The target was the RutC family protein YoaB.

Target sequence: MTIVRIDAEARWSDVVIHNNTLYYTGVPENLDADAFEQTANTLAQIDAVLEKQGSNKSSILDATIFLADKNDFAAMNKAWDAWVVAGHAPVRCTVQAGLMNPKYKVEIKIVAAV

Starting binder sequence: GPIFRSDSPEKVALSRRIARSFKEAAKANPNFDPNDPDSLAPYVAFMEVYAKTFGVRFDADAMAAFLKED

Folding the sequences together gives this model.
Amino acid sequence: MTIVRIDAEARWSDVVIHNNTLYYTGVPENLDADAFEQTANTLAQIDAVLEKQGSNKSSILDATIFLADKNDFAAMNKAWDAWVVAGHAPVRCTVQAGLMNPKYKVEIKIVAAV
Amino acid sequence: GPIFRSDSPEKVALSRRIARSFKEAAKANPNFDPNDPDSLAPYVAFMEVYAKTFGVRFDADAMAAFLKED
Repeated sequence: MTIVRIDAEARWSDVVIHNNTLYYTGVPENLDADAFEQTANTLAQIDAVLEKQGSNKSSILDATIFLADKNDFAAMNKAWDAWVVAGHAPVRCTVQAGLMNPKYKVEIKIVAAV
Repeated sequence: GPIFRSDSPEKVALSRRIARSFKEAAKANPNFDPNDPDSLAPYVAFMEVYAKTFGVRFDADAMAAFLKED
């Protein structure tokens, strides 16, 4: 299988696909919103990326969630729990980390089957 | 009334597919109670953000009613 790169730039590609596996990192667009809304926005973008490839959130294998503030864990999970399909949750890791845009409350990196 | 309104039939169709998937996920969640407003609120709030993300007008009361349907 060849490597497919979508919207490739000098330092990164937006989406990479290889061996029926999609790699994507979502960041929020709603920079003034709270962690719940930023999580919901980021998850909506992930859904759109998967839809374009004929996939869906039940095919996500792994999700890494970065939170700028550990106290946003409950707000992030409130959005996640409304979005995730029971019985089809991905492997998940959530960590607190300094994010390179100070307005990002969340960043979500996924690996999904396509 | 309809949950989603847009001049783009494609965006409305996509939004409806996502809303059905969302309802299926909610109904499969053992902690979901469609008769409890506090249980519904996160789903409706999420869908409002979803609609805003894609530039589609959204009716929260219609979405709540949709989530309550069998």

All structures and binding effects described here are computed estimates that would need experimental testing.

The first trial put leucine in place of Ala25 and valine in place of Tyr50 in the binder. Ala25, on helix 1, had rested against target Val85, and Tyr50, on helix 2, against target Ala44. Predicted affinity fell relative to the parent sequence, meaning the best design so far, which was kept. The variant could not be placed reliably on the target, and neither mutation could be singled out.

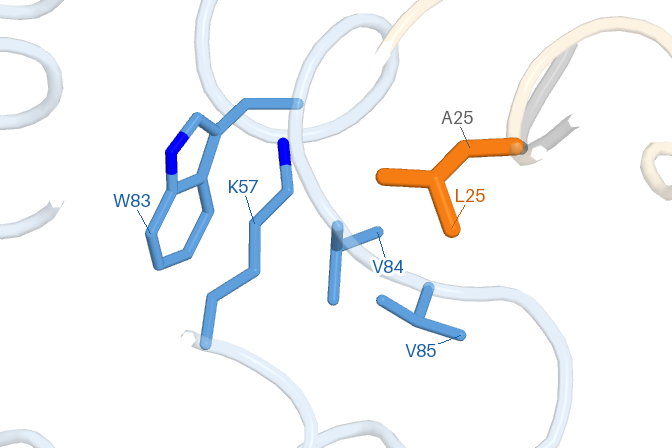
Leucine in place of Ala25 near target Lys57, Trp83, Val84 and Val85, with the old side chain gray, the new one orange and target residues blue. Here and below, any dashes link polar atoms that lie close in one sampled model; the discussion ignores those that don't recur across predictions.

Trial 2 put glutamate in place of Pro42 and valine in place of Phe54, both on helix 2. The proline had touched target Lys78, and the phenylalanine target Ala44 and Ala48. The pair weakened predicted affinity. No dependable binding geometry emerged, so the contacts offered no explanation.

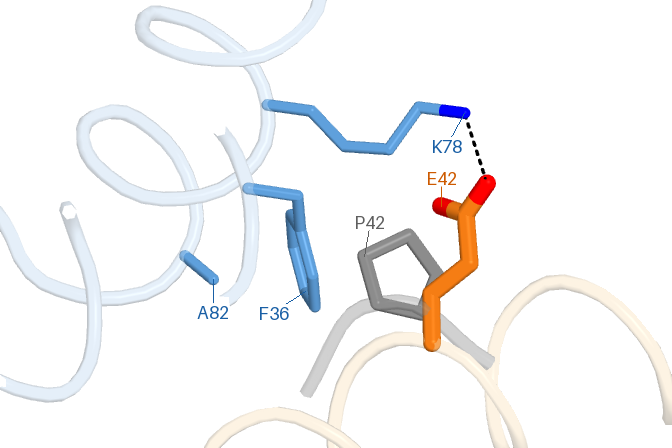
Glutamate in place of Pro42, with target Phe36, Lys78 and Ala82.

Trial 3 combined asparagine in place of Ser21, which grazed target Lys57 from helix 1, with tyrosine in place of Phe46, which reached from helix 2 into a hydrophobic patch of target Ala40, Leu43, Ala79 and Trp83. This yielded a binder expected to grip less firmly than the parent sequence. Its position was uncertain, though a hydroxyl may have been costly in that nonpolar patch.

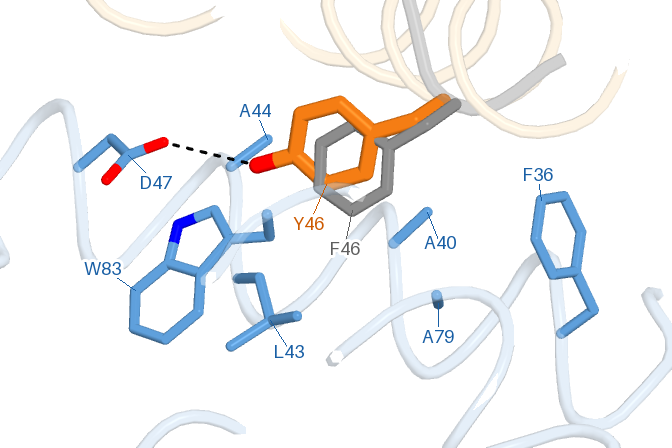
Tyrosine in place of Phe46, with target residues including Ala40, Leu43, Ala79 and Trp83.

Trial 4 put isoleucine in place of Phe22, a helix 1 residue lying against target Ala82 and Trp83. The variant outperformed the parent sequence in modelled binding and was carried forward. Ile22 only brushed target Ala82, but hydrogen bonds appeared from binder Ser21 to target Lys57 and from binder Tyr50 to target Asp47. A smaller hydrophobic side chain may have let its neighbors settle more favorably.

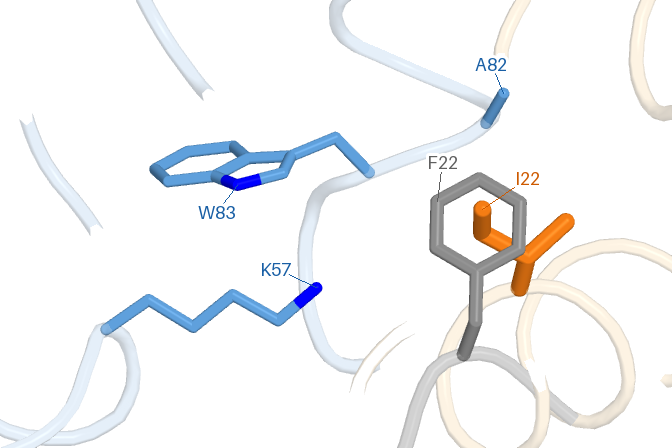
Isoleucine in place of Phe22, with target Lys57, Ala82 and Trp83.

Trial 5 put valine in place of Phe46, whose ring now touched target Ala40, Leu43, Ala79, Ala82 and Trp83. The variant was predicted to be a worse binder than the parent sequence. Valine met target Phe36, Ala79 and Ala82 but was probably too short to fill the patch. New contacts from binder Leu14 to target Glu51 and binder Tyr50 to target Trp83 apparently did not compensate.

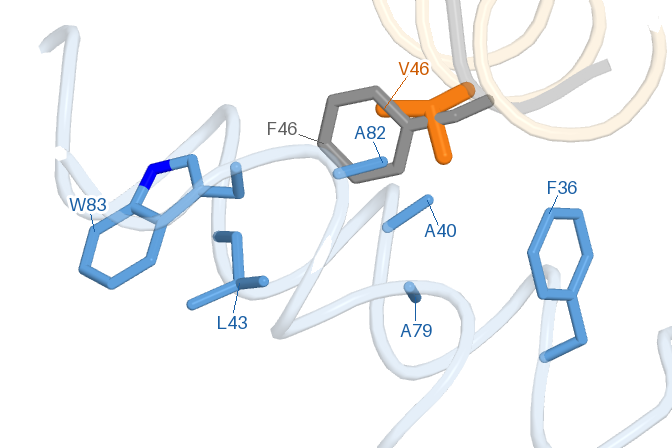
Valine in place of Phe46, with target Phe36, Ala40, Leu43, Ala79, Ala82 and Trp83.

Trial 6 placed tryptophan in place of Ile22, which had only light contact with target Ala82. Relative to the parent sequence, computed affinity dropped sharply. No trustworthy arrangement of the complex was found. Since phenylalanine had also fared worse than isoleucine, a large ring plausibly crowded this position.

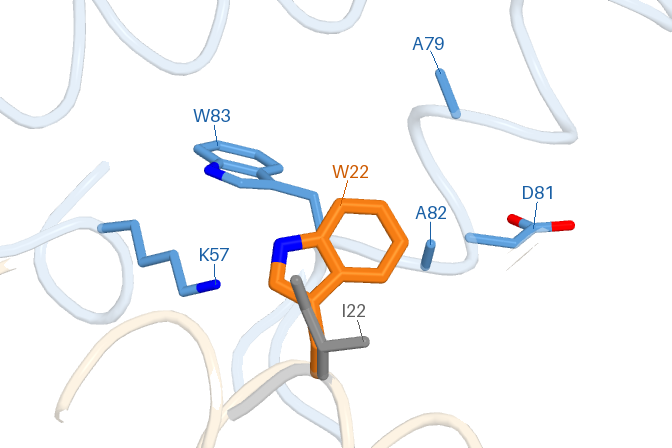
Tryptophan in place of Ile22, overlaid on the parent sequence's pose, with target Lys57, Ala79, Asp81, Ala82 and Trp83.

Trial 7 paired histidine in place of Tyr43, which leaned on target Ala82 from helix 2, with valine in place of Phe54, which covered target Ala44 and Ala48. Together they greatly weakened predicted affinity. His43 still met target Ala82, whereas Val54 made no lasting contact. Uncovering the two alanines was a likely cost, although the histidine may have contributed.

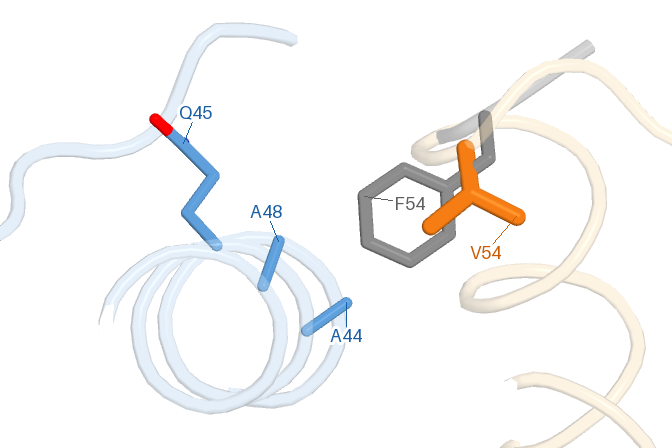
Valine in place of Phe54, with target Ala44, Gln45 and Ala48.

Trial 8 put tyrosine in place of Ala25, now against target Ala82, and threonine in place of Ala45, a helix 2 residue against target Phe36. The resulting binder was expected to grip far less firmly. Tyr25 touched target Asp81 and Ala82, and Thr45 target Phe36 and Glu37. However, binder Ser21, Phe46 and Phe54 lost their respective interactions with target Lys57, Leu43 and Ala44, suggesting that added bulk had shifted the binder.

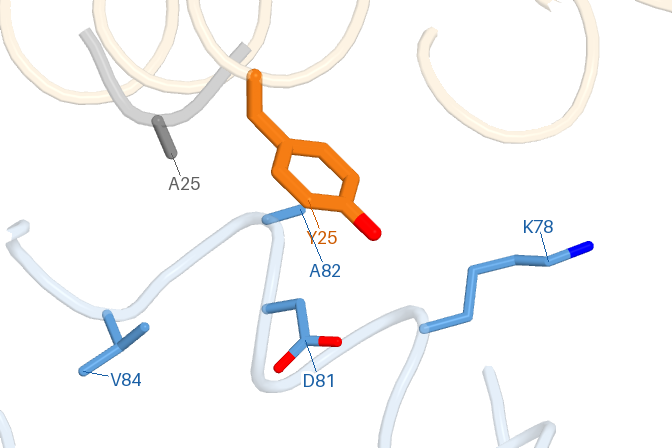
Tyrosine in place of Ala25, with target Lys78, Asp81, Ala82 and Val84.

Trial 9 tested tyrosine in place of Phe46 alone, at the patch around target Leu43 and Trp83. Modelled binding fell short of the parent sequence's. Tyr46 kept target Ala40, Leu43 and Trp83 but not Ala79 or Ala82. It hydrogen-bonded to target Asp47, while binder Tyr50 lost that partner. The hydroxyl therefore seemed to trade one hydrogen bond for another at the expense of packing.

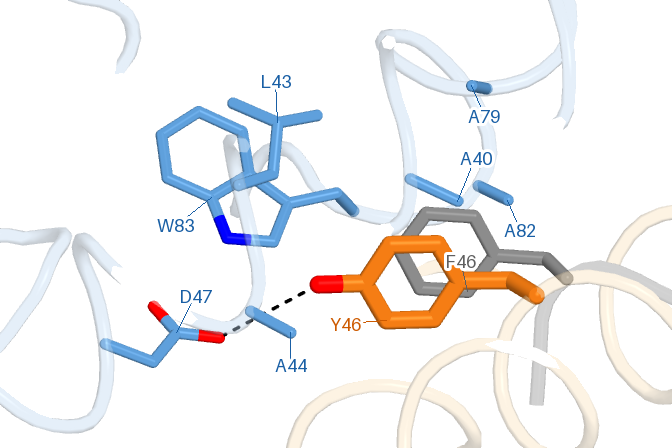
Tyrosine in place of Phe46, with target residues including Ala40, Leu43, Asp47 and Trp83.

Trial 10 put lysine in place of Ile22, which skimmed target Ala82. The variant was predicted to be a much worse binder than the parent sequence. Its placement was unresolved, but a positive charge may have been unwelcome in a nonpolar spot near target Lys57.

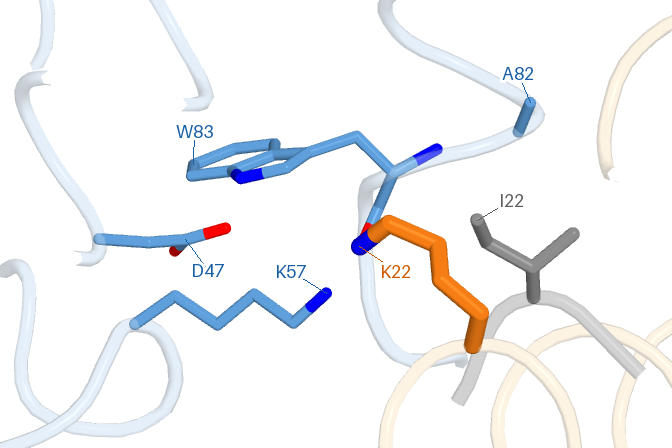
Lysine in place of Ile22, with target Asp47, Lys57, Ala82 and Trp83.

Trial 11 put tryptophan in place of Ala25, whose methyl group sat against target Ala82. Computed affinity was greatly lowered. Trp25 lay against target Val85 instead, probably because the indole could not fit where the methyl had been.

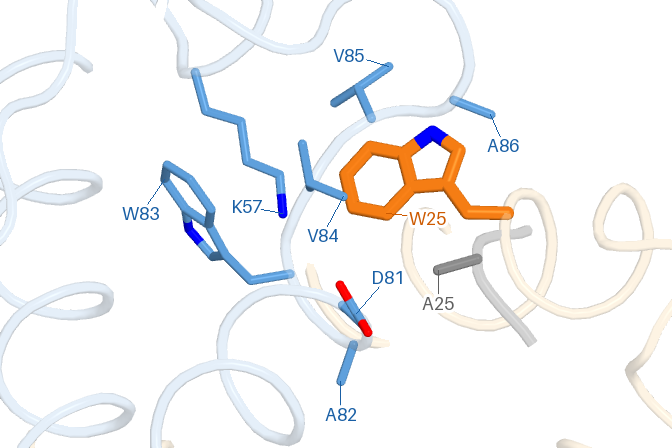
Tryptophan in place of Ala25, with target Lys57 and Asp81 through Ala86.

Trial 12 combined histidine in place of Phe46 with glutamate in place of Tyr50. The phenylalanine had filled the hydrophobic patch, while the tyrosine had touched target Ala44 and hydrogen-bonded to target Asp47. The pair severely weakened predicted affinity, and no reliable complex emerged. A polar ring in the patch, or repulsion between the glutamate and target Asp47, could have been responsible.

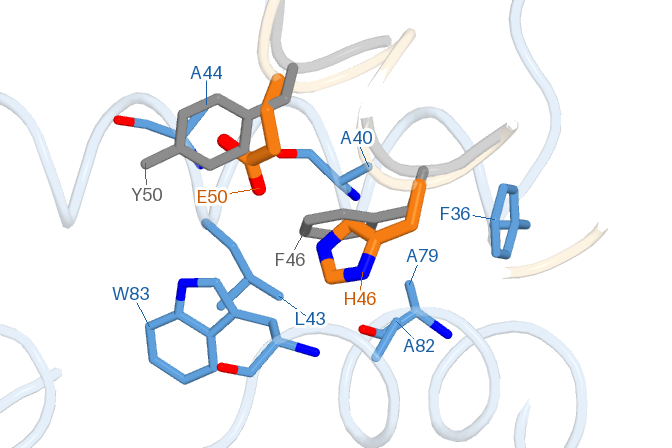
Histidine in place of Phe46 and glutamate in place of Tyr50, overlaid on the parent sequence's pose, with target residues including Leu43, Ala44 and Trp83.

Trial 13 put methionine in place of Ile22 and phenylalanine in place of Ala25. Both old residues had met target Ala82, the isoleucine only faintly. This gave a binder expected to hold the target far less firmly. Met22 pressed against target Ala82, and Phe25 against target Val84 and Ala86. Crowding at position 25 would fit the earlier trials, though the methionine's share was unknown.

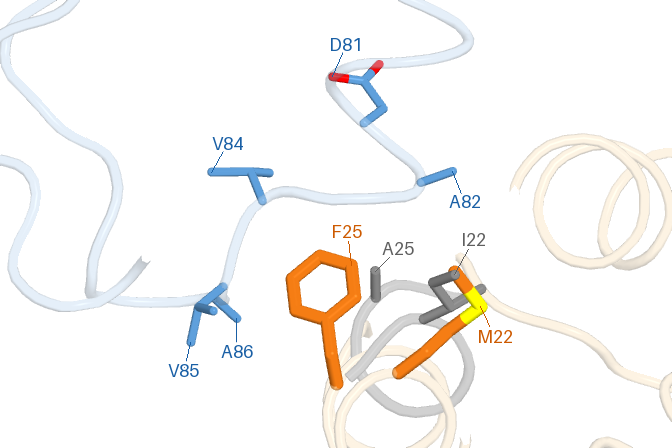
Phenylalanine in place of Ala25 and methionine in place of Ile22, with target Asp81, Ala82, Val84, Val85 and Ala86.

Trial 14 put serine in place of Ala25, beside target Ala82, and isoleucine in place of Ala28, which just reached target Ala86 from helix 1. The variant surpassed the parent sequence in modelled binding, and both mutations were carried forward. Ser25 hydrogen-bonded to the backbone of target Ala86, and Ile28 packed against that same loop residue. Binder Leu14 gained target Ala48, while binder Phe46 and Val49 lost target Leu43 and Asn41, respectively. A small hydroxyl and a larger nonpolar neighbor plausibly suited the loop, but neither was tested alone.

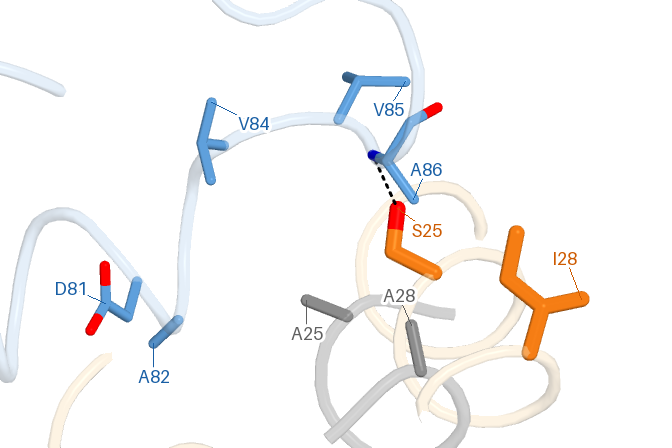
Serine in place of Ala25 and isoleucine in place of Ala28, with target Asp81, Ala82, Val84, Val85 and Ala86.

Trial 15 paired leucine in place of Ile22, which grazed target Lys57 and Ala82, with tyrosine in place of Val49, a helix 2 residue against target Glu37 and Ala40. The variant was predicted to bind far worse than the parent sequence and could not be positioned with confidence. Tyrosine may have been too large for the gap between helices, or leucine the poorer shape at position 22.

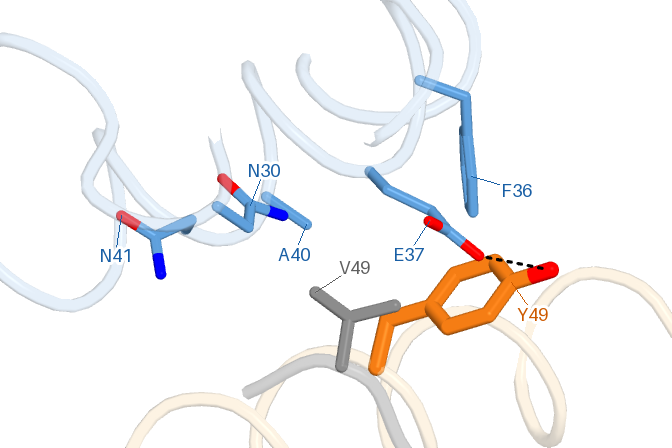
Tyrosine in place of Val49, with target Asn30, Phe36, Glu37, Ala40 and Asn41.

Trial 16 put glutamate in place of Arg57, a binder loop residue with no persistent target contact. Computed affinity was about unchanged, and the parent sequence was kept. The glutamate did not engage the target either, which probably explained why reversing the charge mattered so little.

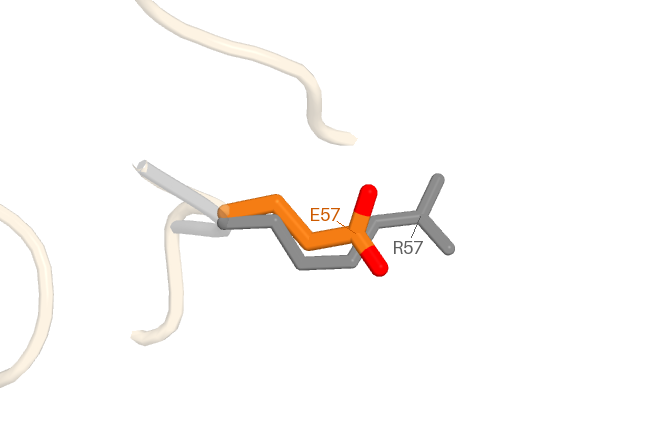
Glutamate in place of binder Arg57, with no target residue near enough to draw.

Trial 17 put leucine in place of Phe46, then in contact with target Ala40, Ala79, Ala82 and Trp83. The mutation weakened predicted affinity. Leucine retained all of these but Ala79. Binder Tyr50 gained a hydrogen bond to target Trp83, but binder Ser25 lost its bond to the target loop. Hydrophobicity alone seemed insufficient without the broad, flat ring.

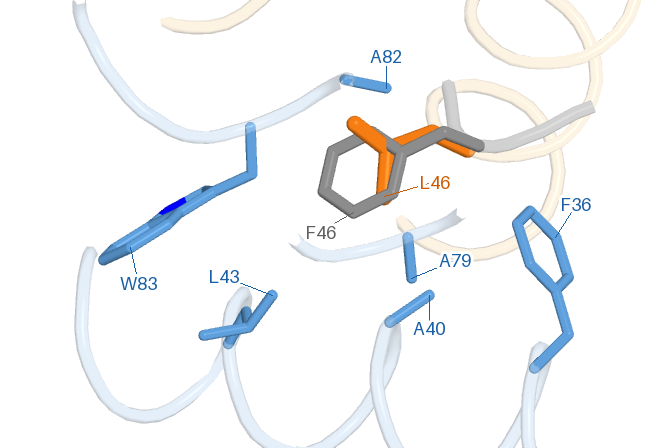
Leucine in place of Phe46, with target Phe36, Ala40, Leu43, Ala79, Ala82 and Trp83.

Trial 18 combined glutamate in place of Ala41, a helix 2 residue without steady target contact, and alanine in place of Tyr50, which touched target Ala44 and hydrogen-bonded to target Asp47. This yielded a binder expected to grip more firmly, and it became the parent sequence. Glu41 formed a salt bridge with target Lys78, while Ala50 scarcely reached target Ala44. Binder Ser25 added a hydrogen bond to the backbone of target Val84, and binder Phe46 and Val49 regained target Leu43 and Asn41, although binder Ile18 and Phe54 lost target Lys57 and Ala48. The gain could have come from the charge pair, from resettling once the tyrosine was gone, or both.

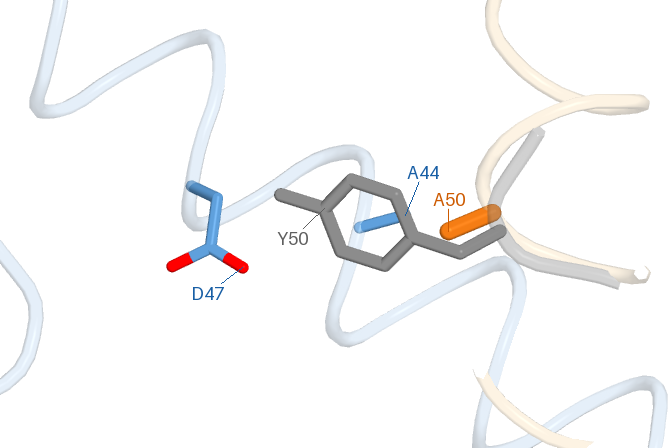
Alanine in place of Tyr50, with target Ala44 and Asp47.

Trial 19 put glutamine in place of Tyr43, which rested on target Ala82. Modelled binding roughly paralleled that of the parent sequence, which was retained. Gln43 kept the same contact, and binder Ser25 and Phe54 picked up target Val85 and Ala48, respectively. An aromatic ring thus appeared dispensable here.

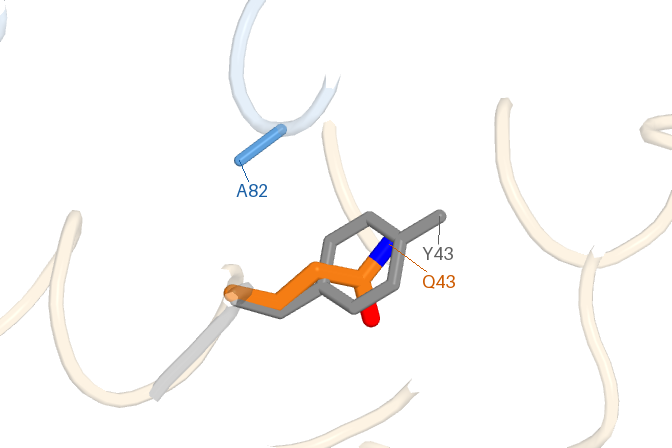
Glutamine in place of Tyr43, with target Ala82.

The best design overall came from trial 18 and carried Ile22, Ser25, Ile28, Glu41 and Ala50. It was predicted to bind far better than the starting binder, with a confidently modelled interface.

Final binder sequence: GPIFRSDSPEKVALSRRIARSIKESAKINPNFDPNDPDSLEPYVAFMEVAAKTFGVRFDADAMAAFLKED

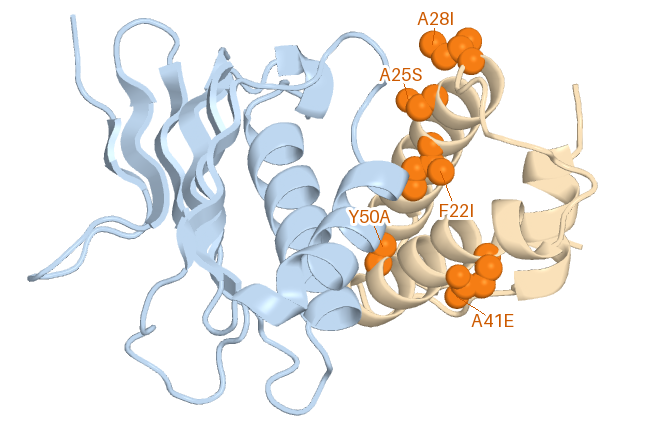
The whole final complex, with the target pale blue, the binder pale orange and side chains that differ from the start as orange spheres.

The predictions favored a binder anchored by Phe46 on the patch of target Ala40, Leu43, Ala79, Ala82 and Trp83, where valine, leucine and tyrosine each did worse. Along helix 2, compact Ala45 and Val49 fitted against target Phe36, Glu37 and Ala40, binder Thr53 hydrogen-bonded to target Asn41, and binder Phe54 covered target Ala44. An acid at binder position 41, facing target Lys78, was favored together with alanine at 50, while position 43 accepted tyrosine or glutamine.

On helix 1, the predictions favored isoleucine at 22, and a small hydrogen-bonding residue at 25 paired with a nonpolar one at 28 along the target loop from Val84 to Ala86. Binder Leu14 and Ile18 added packing, Arg17 formed a salt bridge with target Glu51, and Ser21 hydrogen-bonded to target Lys57. The changes to avoid were losing the phenylalanine at 46, placing lysine at 22, and placing aromatic rings at 22 or 25. Valine at 54 and tyrosine at 49 also looked unfavorable, though each was seen only alongside another mutation.